# A minibinder on the helices and loop of a reductive aminase-like domain

The surface this binder covers is mostly helical, a mix of hydrophobic and polar side chains with a short stretch of loop at one edge. It belongs to a bacterial NADPH-dependent reductive aminase-like C-terminal domain-containing protein, and the sequence used may be just one domain. The binder is helical and has 83 residues. All structures and outcomes here are computed, not measured in the lab.

Target sequence: MARPPKRAPPPSGSKPTFDAHIGTLKALGAAAYLGADAGLASLHDLALLSGMYGLFAGFFHATALVDSEGIHAREFLQLLGPWMTAMMGELPGYAEKIDSGGHGLNVVSNLAMQATSLENILTATREQGVATSLLAPLLDLFRKRDSAGHGDEDISGVFELIRRRSGAGT

Starting binder: SNQVMILRAFLRQARIYQADIDDNPEDYKDPRLLEEMREEVGGLTRLFRFVAGIYEKDATDEERELIRRTGDALDRAIRRLNQ

The two are predicted to dock like this:
Amino acid sequence: MARPPKRAPPPSGSKPTFDAHIGTLKALGAAAYLGADAGLASLHDLALLSGMYGLFAGFFHATALVDSEGIHAREFLQLLGPWMTAMMGELPGYAEKIDSGGHGLNVVSNLAMQATSLENILTATREQGVATSLLAPLLDLFRKRDSAGHGDEDISGVFELIRRRSGAGT
Amino acid sequence: SNQVMILRAFLRQARIYQADIDDNPEDYKDPRLLEEMREEVGGLTRLFRFVAGIYEKDATDEERELIRRTGDALDRAIRRLNQ
């Protein structure tokens, strides 16, 4: 990377005016306010870490595949590193589809095709004697989305299977 | 297809490097930034040659065009960095 990317810190510590209908003790109001501000900042940190660990899981699975044939992790990283960098460029398009719900627009490689590809990857994983545990849950979601009639959509549609549902708060 | 999606991603990344170099020539007078960009472009070039070698055997016309455009962008980027 020629220049460090700009990174805006997530907003935290916003202090909404407490509604006057909360006649509860100052300690309760302070705890709710601090919890909301601290909880949102902590949630952003955990979300960023979850993305990081997902990246590491992909690295571990891919490296284990070639390790099974005696290829060293450092050598394979010469191919995998640039590969992962290039695939980061896909994320803005997926984010747009997640926000709009338009998973069927401008699809280059649809979910059904990519589910077949991931199935072939896990078949090869088993044939190499490598554990499937890091990627098998992802294939399960791809197949579930496909069987629900969404195979012509982009893989961003898998997000609809994991996002918060209307009844999640109960 | 998966090959088209992958090749489009390589072309997009190659063009990001090309544009950065073209738009920010003063940045690459710094030897540290120059060497870092050479490493980035070099890494993508080596990956691209490996993958293109696999895909070219049964490539469609669209895939061949993406391979050609990606190679041209990377070659241009390297030439600019070596000037």
């Amino acid at each position: 990377m020629a220049r460090p990317p700009k990174r805006a810190p997530p907003p935290s510590g916003s202090k909404p005016t407490f509604d006057a209908h909360i006649g509860t003790l100052k300690a309760l109001g302070a705890a709710a306010y601090l919890g909301a501000d601290a909880g949102l900042a902590s949630l952003h940190d955990l979300a960023l870490l979850s993305g990081m660990y997902g990246l590491f899981a992909g690295f571990f699975h891919a490296t284990a595949l070639v390790d099974s044939e005696g290829i060293h992790a450092r050598e394979f990283l010469q191919l995998l590193g640039p590969w992962m960098t290039a695939m980061m460029g896909e994320l803005p398009g997926y984010a747009e589809k997640i926000d709009s719900g338009g998973h069927g627009l401008n699809v280059v490689s649809n979910l059904a095709m990519q589910a077949t590809s991931l199935e072939n990857i896990l078949t090869a994983t088993r044939e190499q004697g490598v554990a499937t545990s890091l990627l098998a849950p992802l294939l399960d979601l791809f197949r579930k989305r496909d069987s629900a009639g969404h195979g012509d959509e982009d893989i961003s549609g898998v997000f609809e299977l994991i996002r918060r549902r209307s009844g999640a708060g109960t | 297809s998966n090959q088209v999606m992958i090749l489009r991603a390589f072309l997009r990344q190659a063009r990001i490097y090309q544009a950065d170099i073209d738009d920010n020539p003063e940045d690459y007078k710094d030897p540290r930034l120059l060497e870092e960009m050479r490493e980035e472009v070099g890494g993508l070039t080596r990956l691209f040659r490996f993958v293109a070698g696999i895909y070219e055997k049964d490539a469609t016309d669209e895939e061949r065009e993406l391979i050609r455009r990606t190679g041209d962008a990377l070659d241009r980027a390297i030439r600019r960095l070596n000037q």

Initially, binder helix 1 lies across the target's Trp83, Ala86, Met87, Gly89 and Glu90, and the binder's amino-terminal end meets the loop residues Val108 and Ser109. Binder helix 3 covers the target's Leu79, Pro82 and Trp83. Each candidate is made from the current lead, meaning the best design so far, and compared with it. Mutations always refer to the binder.

## Helix 1 and its surroundings

As for p.Ile6Gln + p.Ala9Arg + p.Asp20Glu, the binder is predicted to bind much worse. In the current lead, Ile6 rests on the target's Trp83 and Ala9 on its Met87, while Asp20 has no lasting contact. The candidate cannot be placed reliably. Putting polar or charged groups against two hydrophobic residues is a plausible cause, though the mutations are not separated.

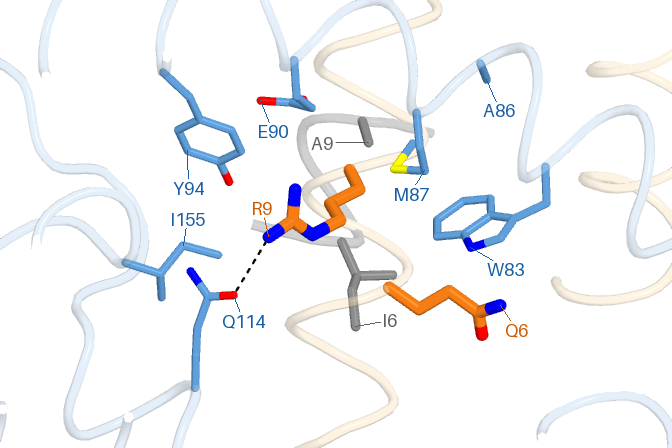
Mutations p.Ile6Gln and p.Ala9Arg near target Trp83, Met87 and Glu90, with old side chains in gray, new ones in orange and target residues in blue. Only one of the repeated predictions is pictured each time, with dashes for its possible hydrogen bonds; some don't hold up in repeat predictions, and the text doesn't count them.

Candidate p.Ser1Asp + p.Tyr17Leu + p.Tyr28Phe has far lower predicted affinity than the current lead. Binder Ser1 makes a backbone-to-backbone hydrogen bond with target Val108, Tyr17 grazes target Thr85, and Tyr28 has no regular partner. No dependable pose emerges. Aspartate could in principle make the same backbone bond, so the old contacts leave the loss unexplained.

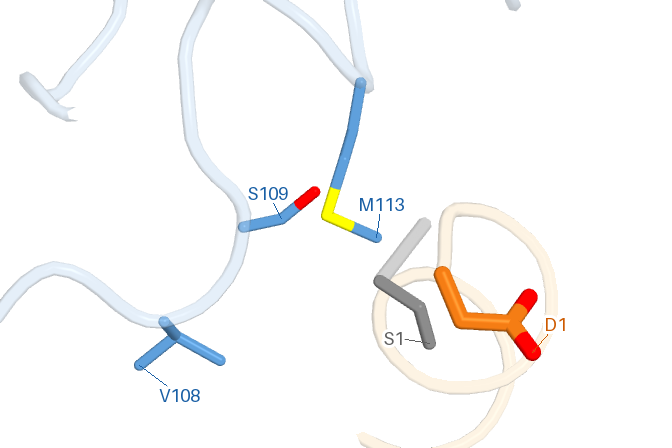
Mutation p.Ser1Asp beside target Val108, Ser109 and Met113.

The model says p.Arg8Ser greatly weakens the interface. Binder Arg8 only brushes target Val108, yet with serine there the binder's position becomes uncertain. So light a contact hardly accounts for this. Serine favors helices less than arginine does, so an effect on helix 1 itself is possible.

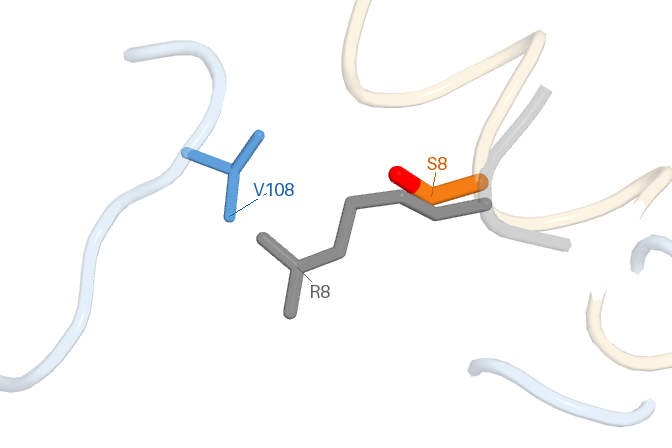
Mutation p.Arg8Ser next to target Val108.

With p.Ile6Val, the binder is expected to bind about as well as before. Valine sits against target Trp83 just as isoleucine does. Both are hydrophobic and branched at the beta carbon, and the extra carbon of isoleucine seems dispensable. The current lead keeps Ile6.

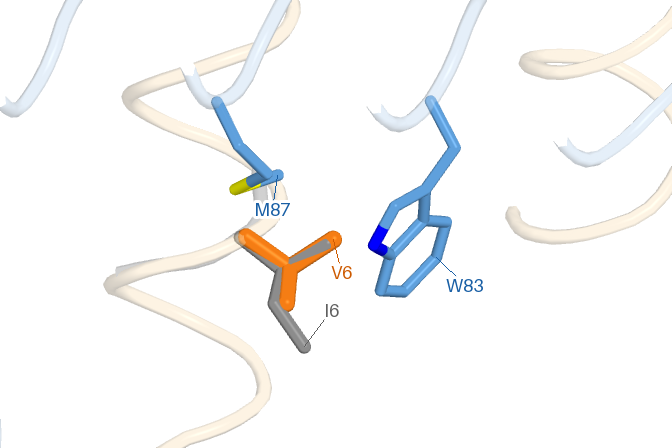
Mutation p.Ile6Val beside target Trp83 and Met87.

For p.Arg8Lys + p.Asp27Tyr + p.Arg46Leu, computed affinity is much lower. In the current lead, Arg8 and Arg46 lie at the margins of target Val108 and Gln78 respectively, and Asp27 has no steady partner. The candidate has no trustworthy pose. It trades two charged side chains for largely hydrophobic ones, but these sparse contacts do not identify a cause.

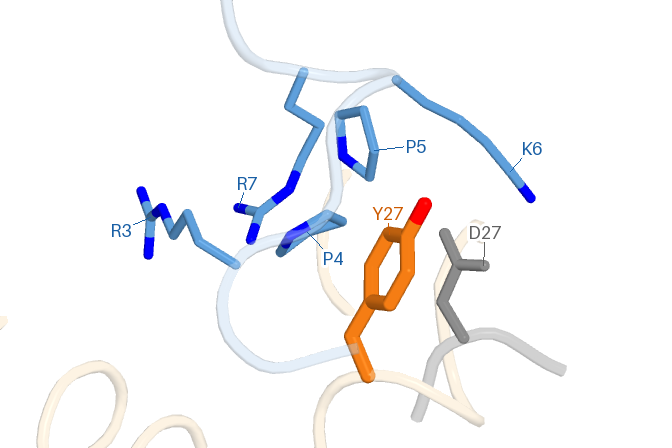
Mutation p.Asp27Tyr near the target stretch from Arg3 to Arg7.

## The shared face of helices 1 and 3

The model says p.Leu47Val strengthens the interface. Binder residue 47 lies against the target's Leu79, Pro82 and Trp83 both before and after, so the gain involves no new partner. The shorter side chain may fit this hydrophobic patch more comfortably. This candidate becomes the current lead.

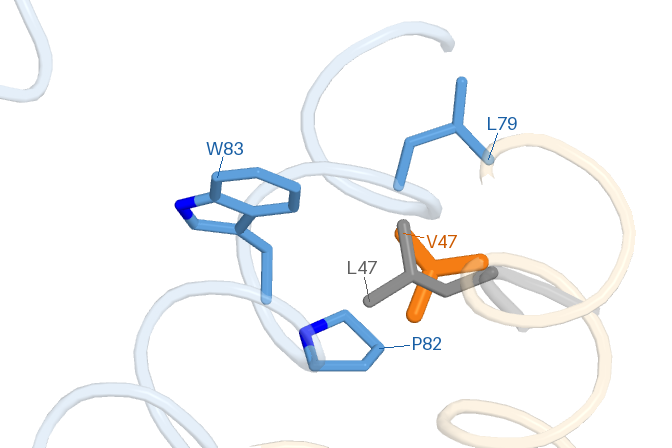
Mutation p.Leu47Val among target Leu79, Pro82 and Trp83.

As for p.Ser1Phe + p.Ala9Phe + p.Gly43Thr, predicted binding ends up much worse. The binder's Ser1 bonds to the backbone of target Val108, Ala9 meets target Met87, and Gly43 skims target Pro82. All three small residues grow, and the binder no longer settles into a credible pose. Crowding is a reasonable guess, especially as this is the second such result with a large residue at position 9.

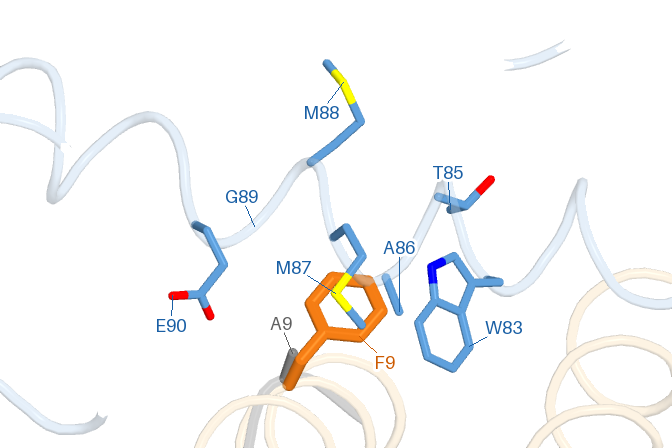
Mutation p.Ala9Phe, with the candidate laid onto the earlier design's pose, near target Ala86, Met87 and Glu90.

Candidate p.Asn2Ile + p.Arg8Lys + p.Phe50Leu has predicted affinity similar to the current lead's. Binder Ile2 keeps the backbone hydrogen bond to target Ser109 but cannot make asparagine's side-chain bonds to Ser109 and Ser117. Lys8 touches target Val108 more lightly than Arg8, which packs against it in the current lead, and Leu50 takes over the contact with target Leu79.

Elsewhere, binder Ala9 gains target Glu90, Met5 loses its packing with target Ser109 and Gln114, and Asp20 loses a salt bridge to target Arg3. The side-chain bonds of Asn2 appear replaceable, at least in this combination. The mutations are not carried forward.

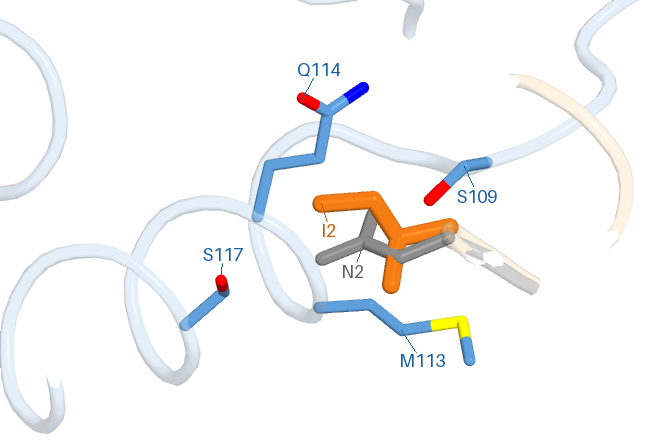
Mutation p.Asn2Ile beside target Ser109, Gln114 and Ser117.

The model says p.Gln13Val + p.Glu36Trp + p.Val47Phe weakens the interface sharply. In the current lead, Gln13 lies on target Ala86, Glu36 just reaches target Met1, and Val47 occupies the target's Leu79, Pro82 and Trp83 patch. The candidate's placement is unreliable. Phenylalanine may be too bulky where valine outperforms leucine, but either of the other mutations could be responsible.

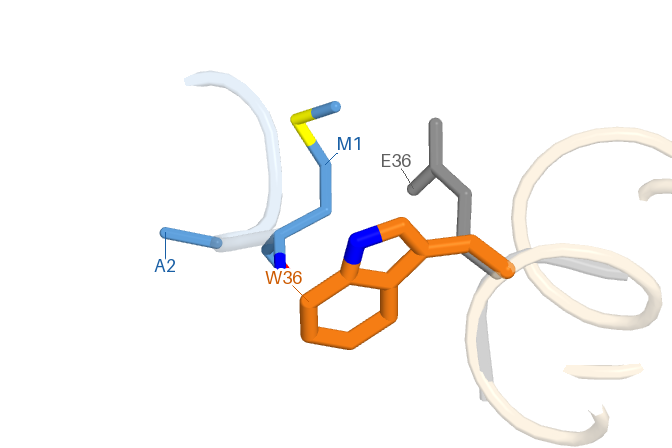
Mutation p.Glu36Trp, with the candidate overlaid on the earlier design's pose, near target Met1 and Ala2.

With p.Ile6Leu + p.Arg8Phe + p.Phe50Tyr, the binder is predicted to bind far worse. The three original residues rest on the target's Trp83, Val108 and Leu79 respectively, and no convincing pose survives their replacement. Two of the swaps look mild, but leucine branches differently from isoleucine and tyrosine adds a hydroxyl beside a hydrophobic partner. Position 8 also loses its charge, so the cause stays open.

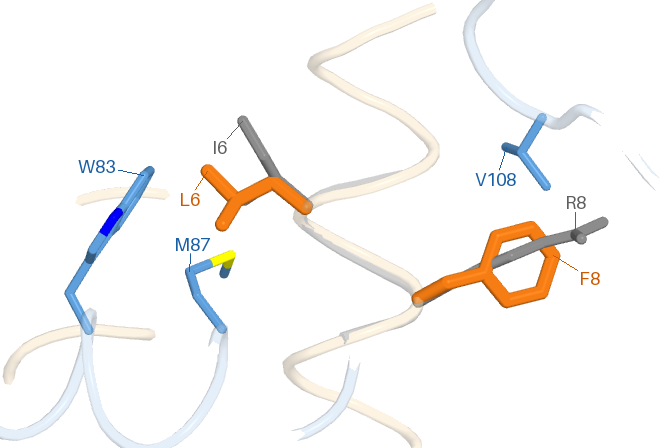
Mutations p.Ile6Leu and p.Arg8Phe, with the candidate laid onto the earlier design's pose, near target Trp83, Met87 and Val108.

For p.Ile6Pro + p.Glu36Asp + p.Leu44Ala, modelled affinity is far lower. Binder Pro6 still meets target Trp83, but Asp36 loses the faint contact with target Met1, and Ala44 skims only target Pro82, where leucine also reached Ala86. The pose shifts, and the binder's Ser1 and Asn2 lose their hydrogen bonds to target Val108 and Ser109. Proline lacks a backbone amide hydrogen and may distort the start of helix 1, pulling it off the loop.

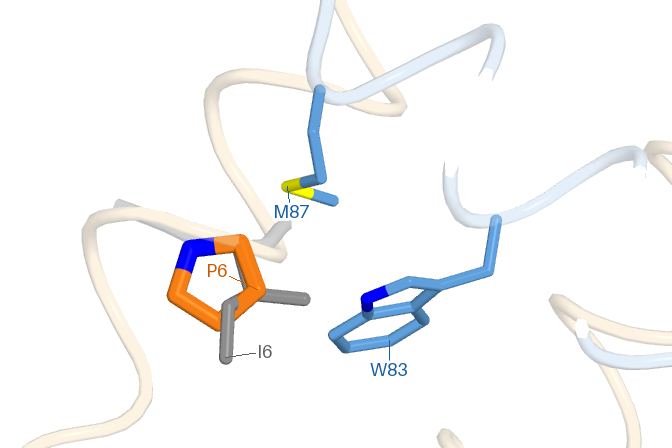
Mutation p.Ile6Pro beside target Trp83 and Met87.

## The loop edge and the outer contacts

The model says p.Asn2Leu + p.Ile16Arg + p.Phe50Lys strengthens the interface. Binder Leu2 keeps the backbone bond to target Ser109 and exchanges the side-chain bonds to Ser109 and Ser117 for packing against Gln114. Arg16 brushes target Gly89, where isoleucine had no steady contact. Lys50 maintains the contact with target Leu79, presumably through the hydrocarbon part of its side chain.

Binder Ala9 also gains target Glu90, while Met5 eases away from target Ser109 and Gln114, and Arg12 loses its hydrogen bond to the backbone of target Gly89. No single mutation can be credited, and all three enter the current lead.

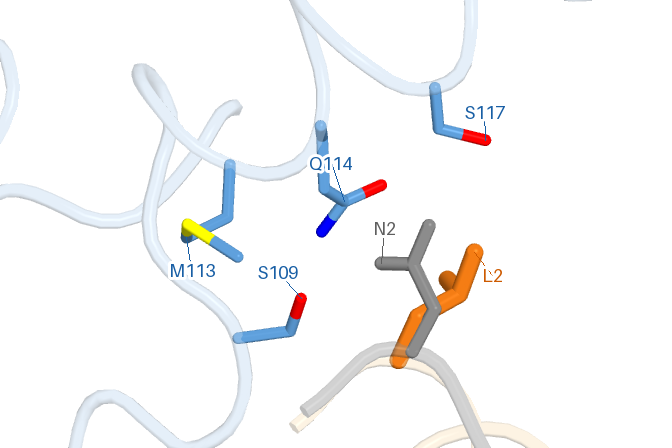
Mutation p.Asn2Leu beside target Ser109, Gln114 and Ser117.

As for p.Leu2Asp + p.Ile6Tyr + p.Glu40Arg, the binder is expected to bind worse. Asp2 restores side-chain hydrogen bonds to target Ser109 and Ser117 but gives up the backbone bond and the packing on Gln114. Tyr6 reaches target Met87 as well as Trp83, and Arg40 meets target Met1, where glutamate had no regular partner. Binder Met5 regains target Ser109 and Gln114, and Arg16 settles onto target Gly89. The added contacts bring no net benefit, perhaps because the backbone bond matters more or because aspartate is costly to shield from water.

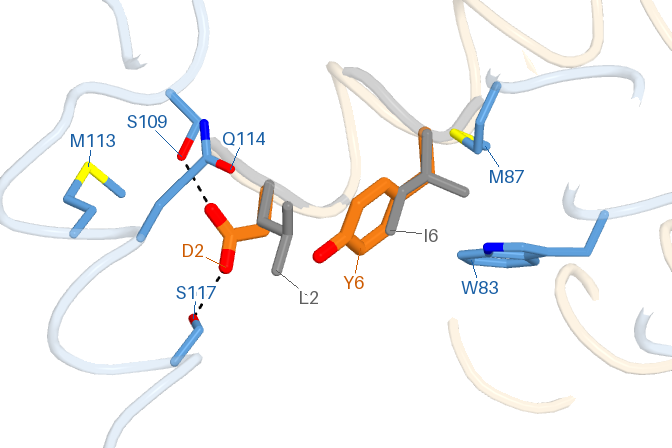
Mutations p.Leu2Asp and p.Ile6Tyr near target Trp83, Met87, Ser109 and Ser117.

Candidate p.Lys29Arg has much the same predicted affinity as the current lead. This helix 2 position keeps its positive charge and has no steady target contact with either residue. Binder Arg12 recovers its bond to the backbone of target Gly89, without evident benefit. Lys29 stays.

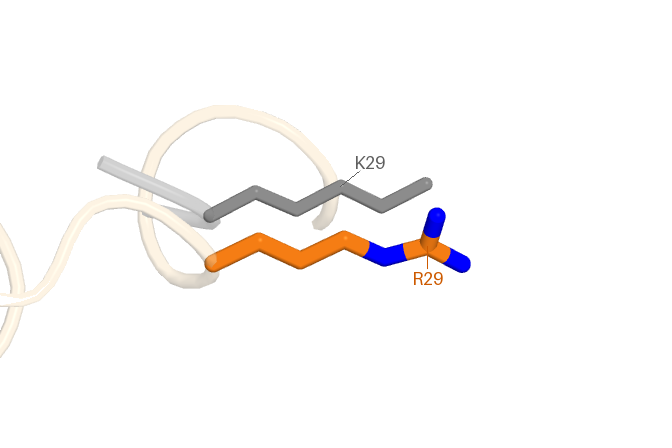
Mutation p.Lys29Arg, with no target residue close enough to be drawn.

The model says p.Arg12Thr + p.Arg16Asn + p.Arg46Leu greatly weakens the interface. Binder Arg12 lies against target Gly89 and forms a salt bridge with Glu90, whereas threonine holds on to neither. Asn16 loses the light touch on target Gly89, and Leu46 trades a marginal contact with target Gln78 for packing on Leu79. The missing salt bridge is a likely contributor, although three positive charges disappear together.

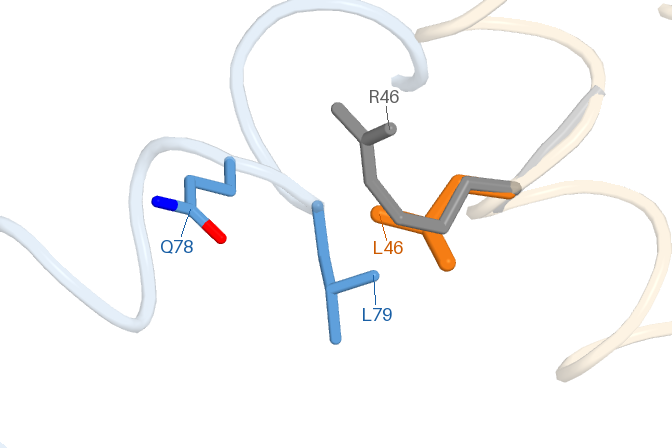
Mutation p.Arg46Leu beside target Gln78 and Leu79.

With p.Met5Phe + p.Phe48Leu + p.Ile78Thr, the binder is predicted to bind better. Binder Met5 only grazes the target's Glu90, Tyr94, Val108, Ser109 and Gln114, whereas Phe5 packs against Glu90 and Tyr94. A rigid aromatic ring plausibly suits the neighboring tyrosine. Binder positions 48 and 78 have no steady target contact before or after, but may act through the fold, so Phe5 cannot take sole credit.

Elsewhere, binder Phe10 regains target Met87, Arg46 forms a hydrogen bond with target Gln78, and Val47 loses target Trp83. The current lead takes on all three mutations.

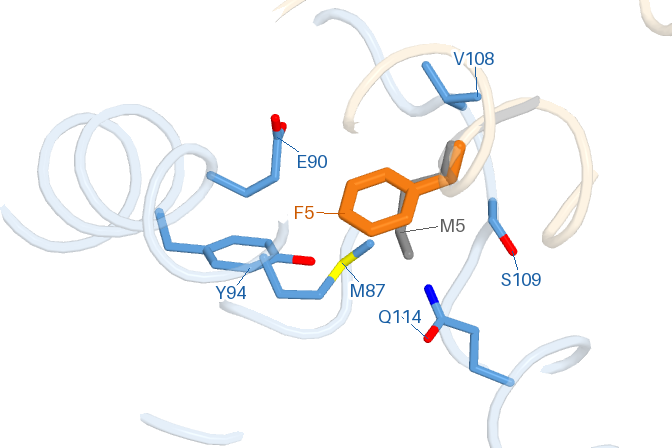
Mutation p.Met5Phe near target Glu90, Tyr94 and Val108.

For p.Gln13Val, computed affinity is much lower. Valine lies on target Ala86 just as glutamine does, so the contacts do not explain the drop. A beta-branched residue may suit this part of helix 1 poorly, or may lack useful reach. The mutation could also have contributed to the earlier result with p.Gln13Val + p.Glu36Trp + p.Val47Phe.

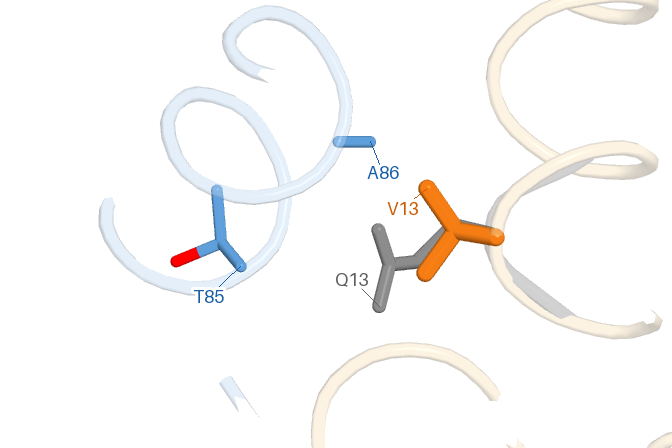
Mutation p.Gln13Val beside target Thr85 and Ala86.

## The whole interface

The best design overall carries p.Asn2Leu + p.Met5Phe + p.Ile16Arg + p.Leu47Val + p.Phe48Leu + p.Phe50Lys + p.Ile78Thr. It is predicted to bind far better than the starting binder, and its interface is modelled with confidence.

Final binder: SLQVFILRAFLRQARRYQADIDDNPEDYKDPRLLEEMREEVGGLTRVLRKVAGIYEKDATDEERELIRRTGDALDRATRRLNQ

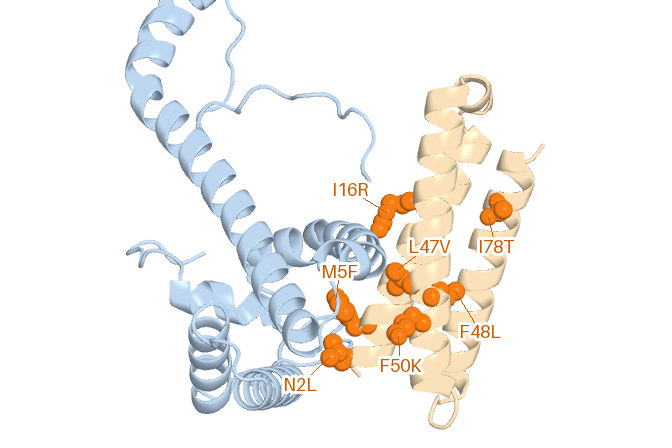
The final complex, with the target in pale blue, the binder in pale orange and side chains that differ from the start as orange spheres.

The predictions favor a closely fitted hydrophobic center. The target's Trp83, Ala86 and Met87 are covered by binder isoleucine at 6 (valine also serves in the starting design), a small alanine at 9, and Phe10, which is never varied. Against target Leu79 and Pro82, valine is favored over leucine at binder position 47, the only gain traced to a single mutation. Position 50 can meet target Leu79 with phenylalanine, leucine or lysine.

At the target's loop, the predictions favor keeping the backbone hydrogen bonds from binder residues 1 and 2 to Val108 and Ser109. Leucine at 2, against target Gln114, and phenylalanine at 5, against target Glu90 and Tyr94, each belong to an improved combination. Long polar side chains complete the binder's rim, with Arg12 pairing with target Glu90, Arg46 bonding to target Gln78, and Gln13 lying over target Ala86.

The clearest things to avoid are serine at binder position 8 and valine at 13, each of which causes a large predicted loss alone. On weaker evidence from combined mutations, the predictions also disfavor bulk at 9 or 47, proline at 6, aspartate at 2, and removing the arginines at 12 and 46.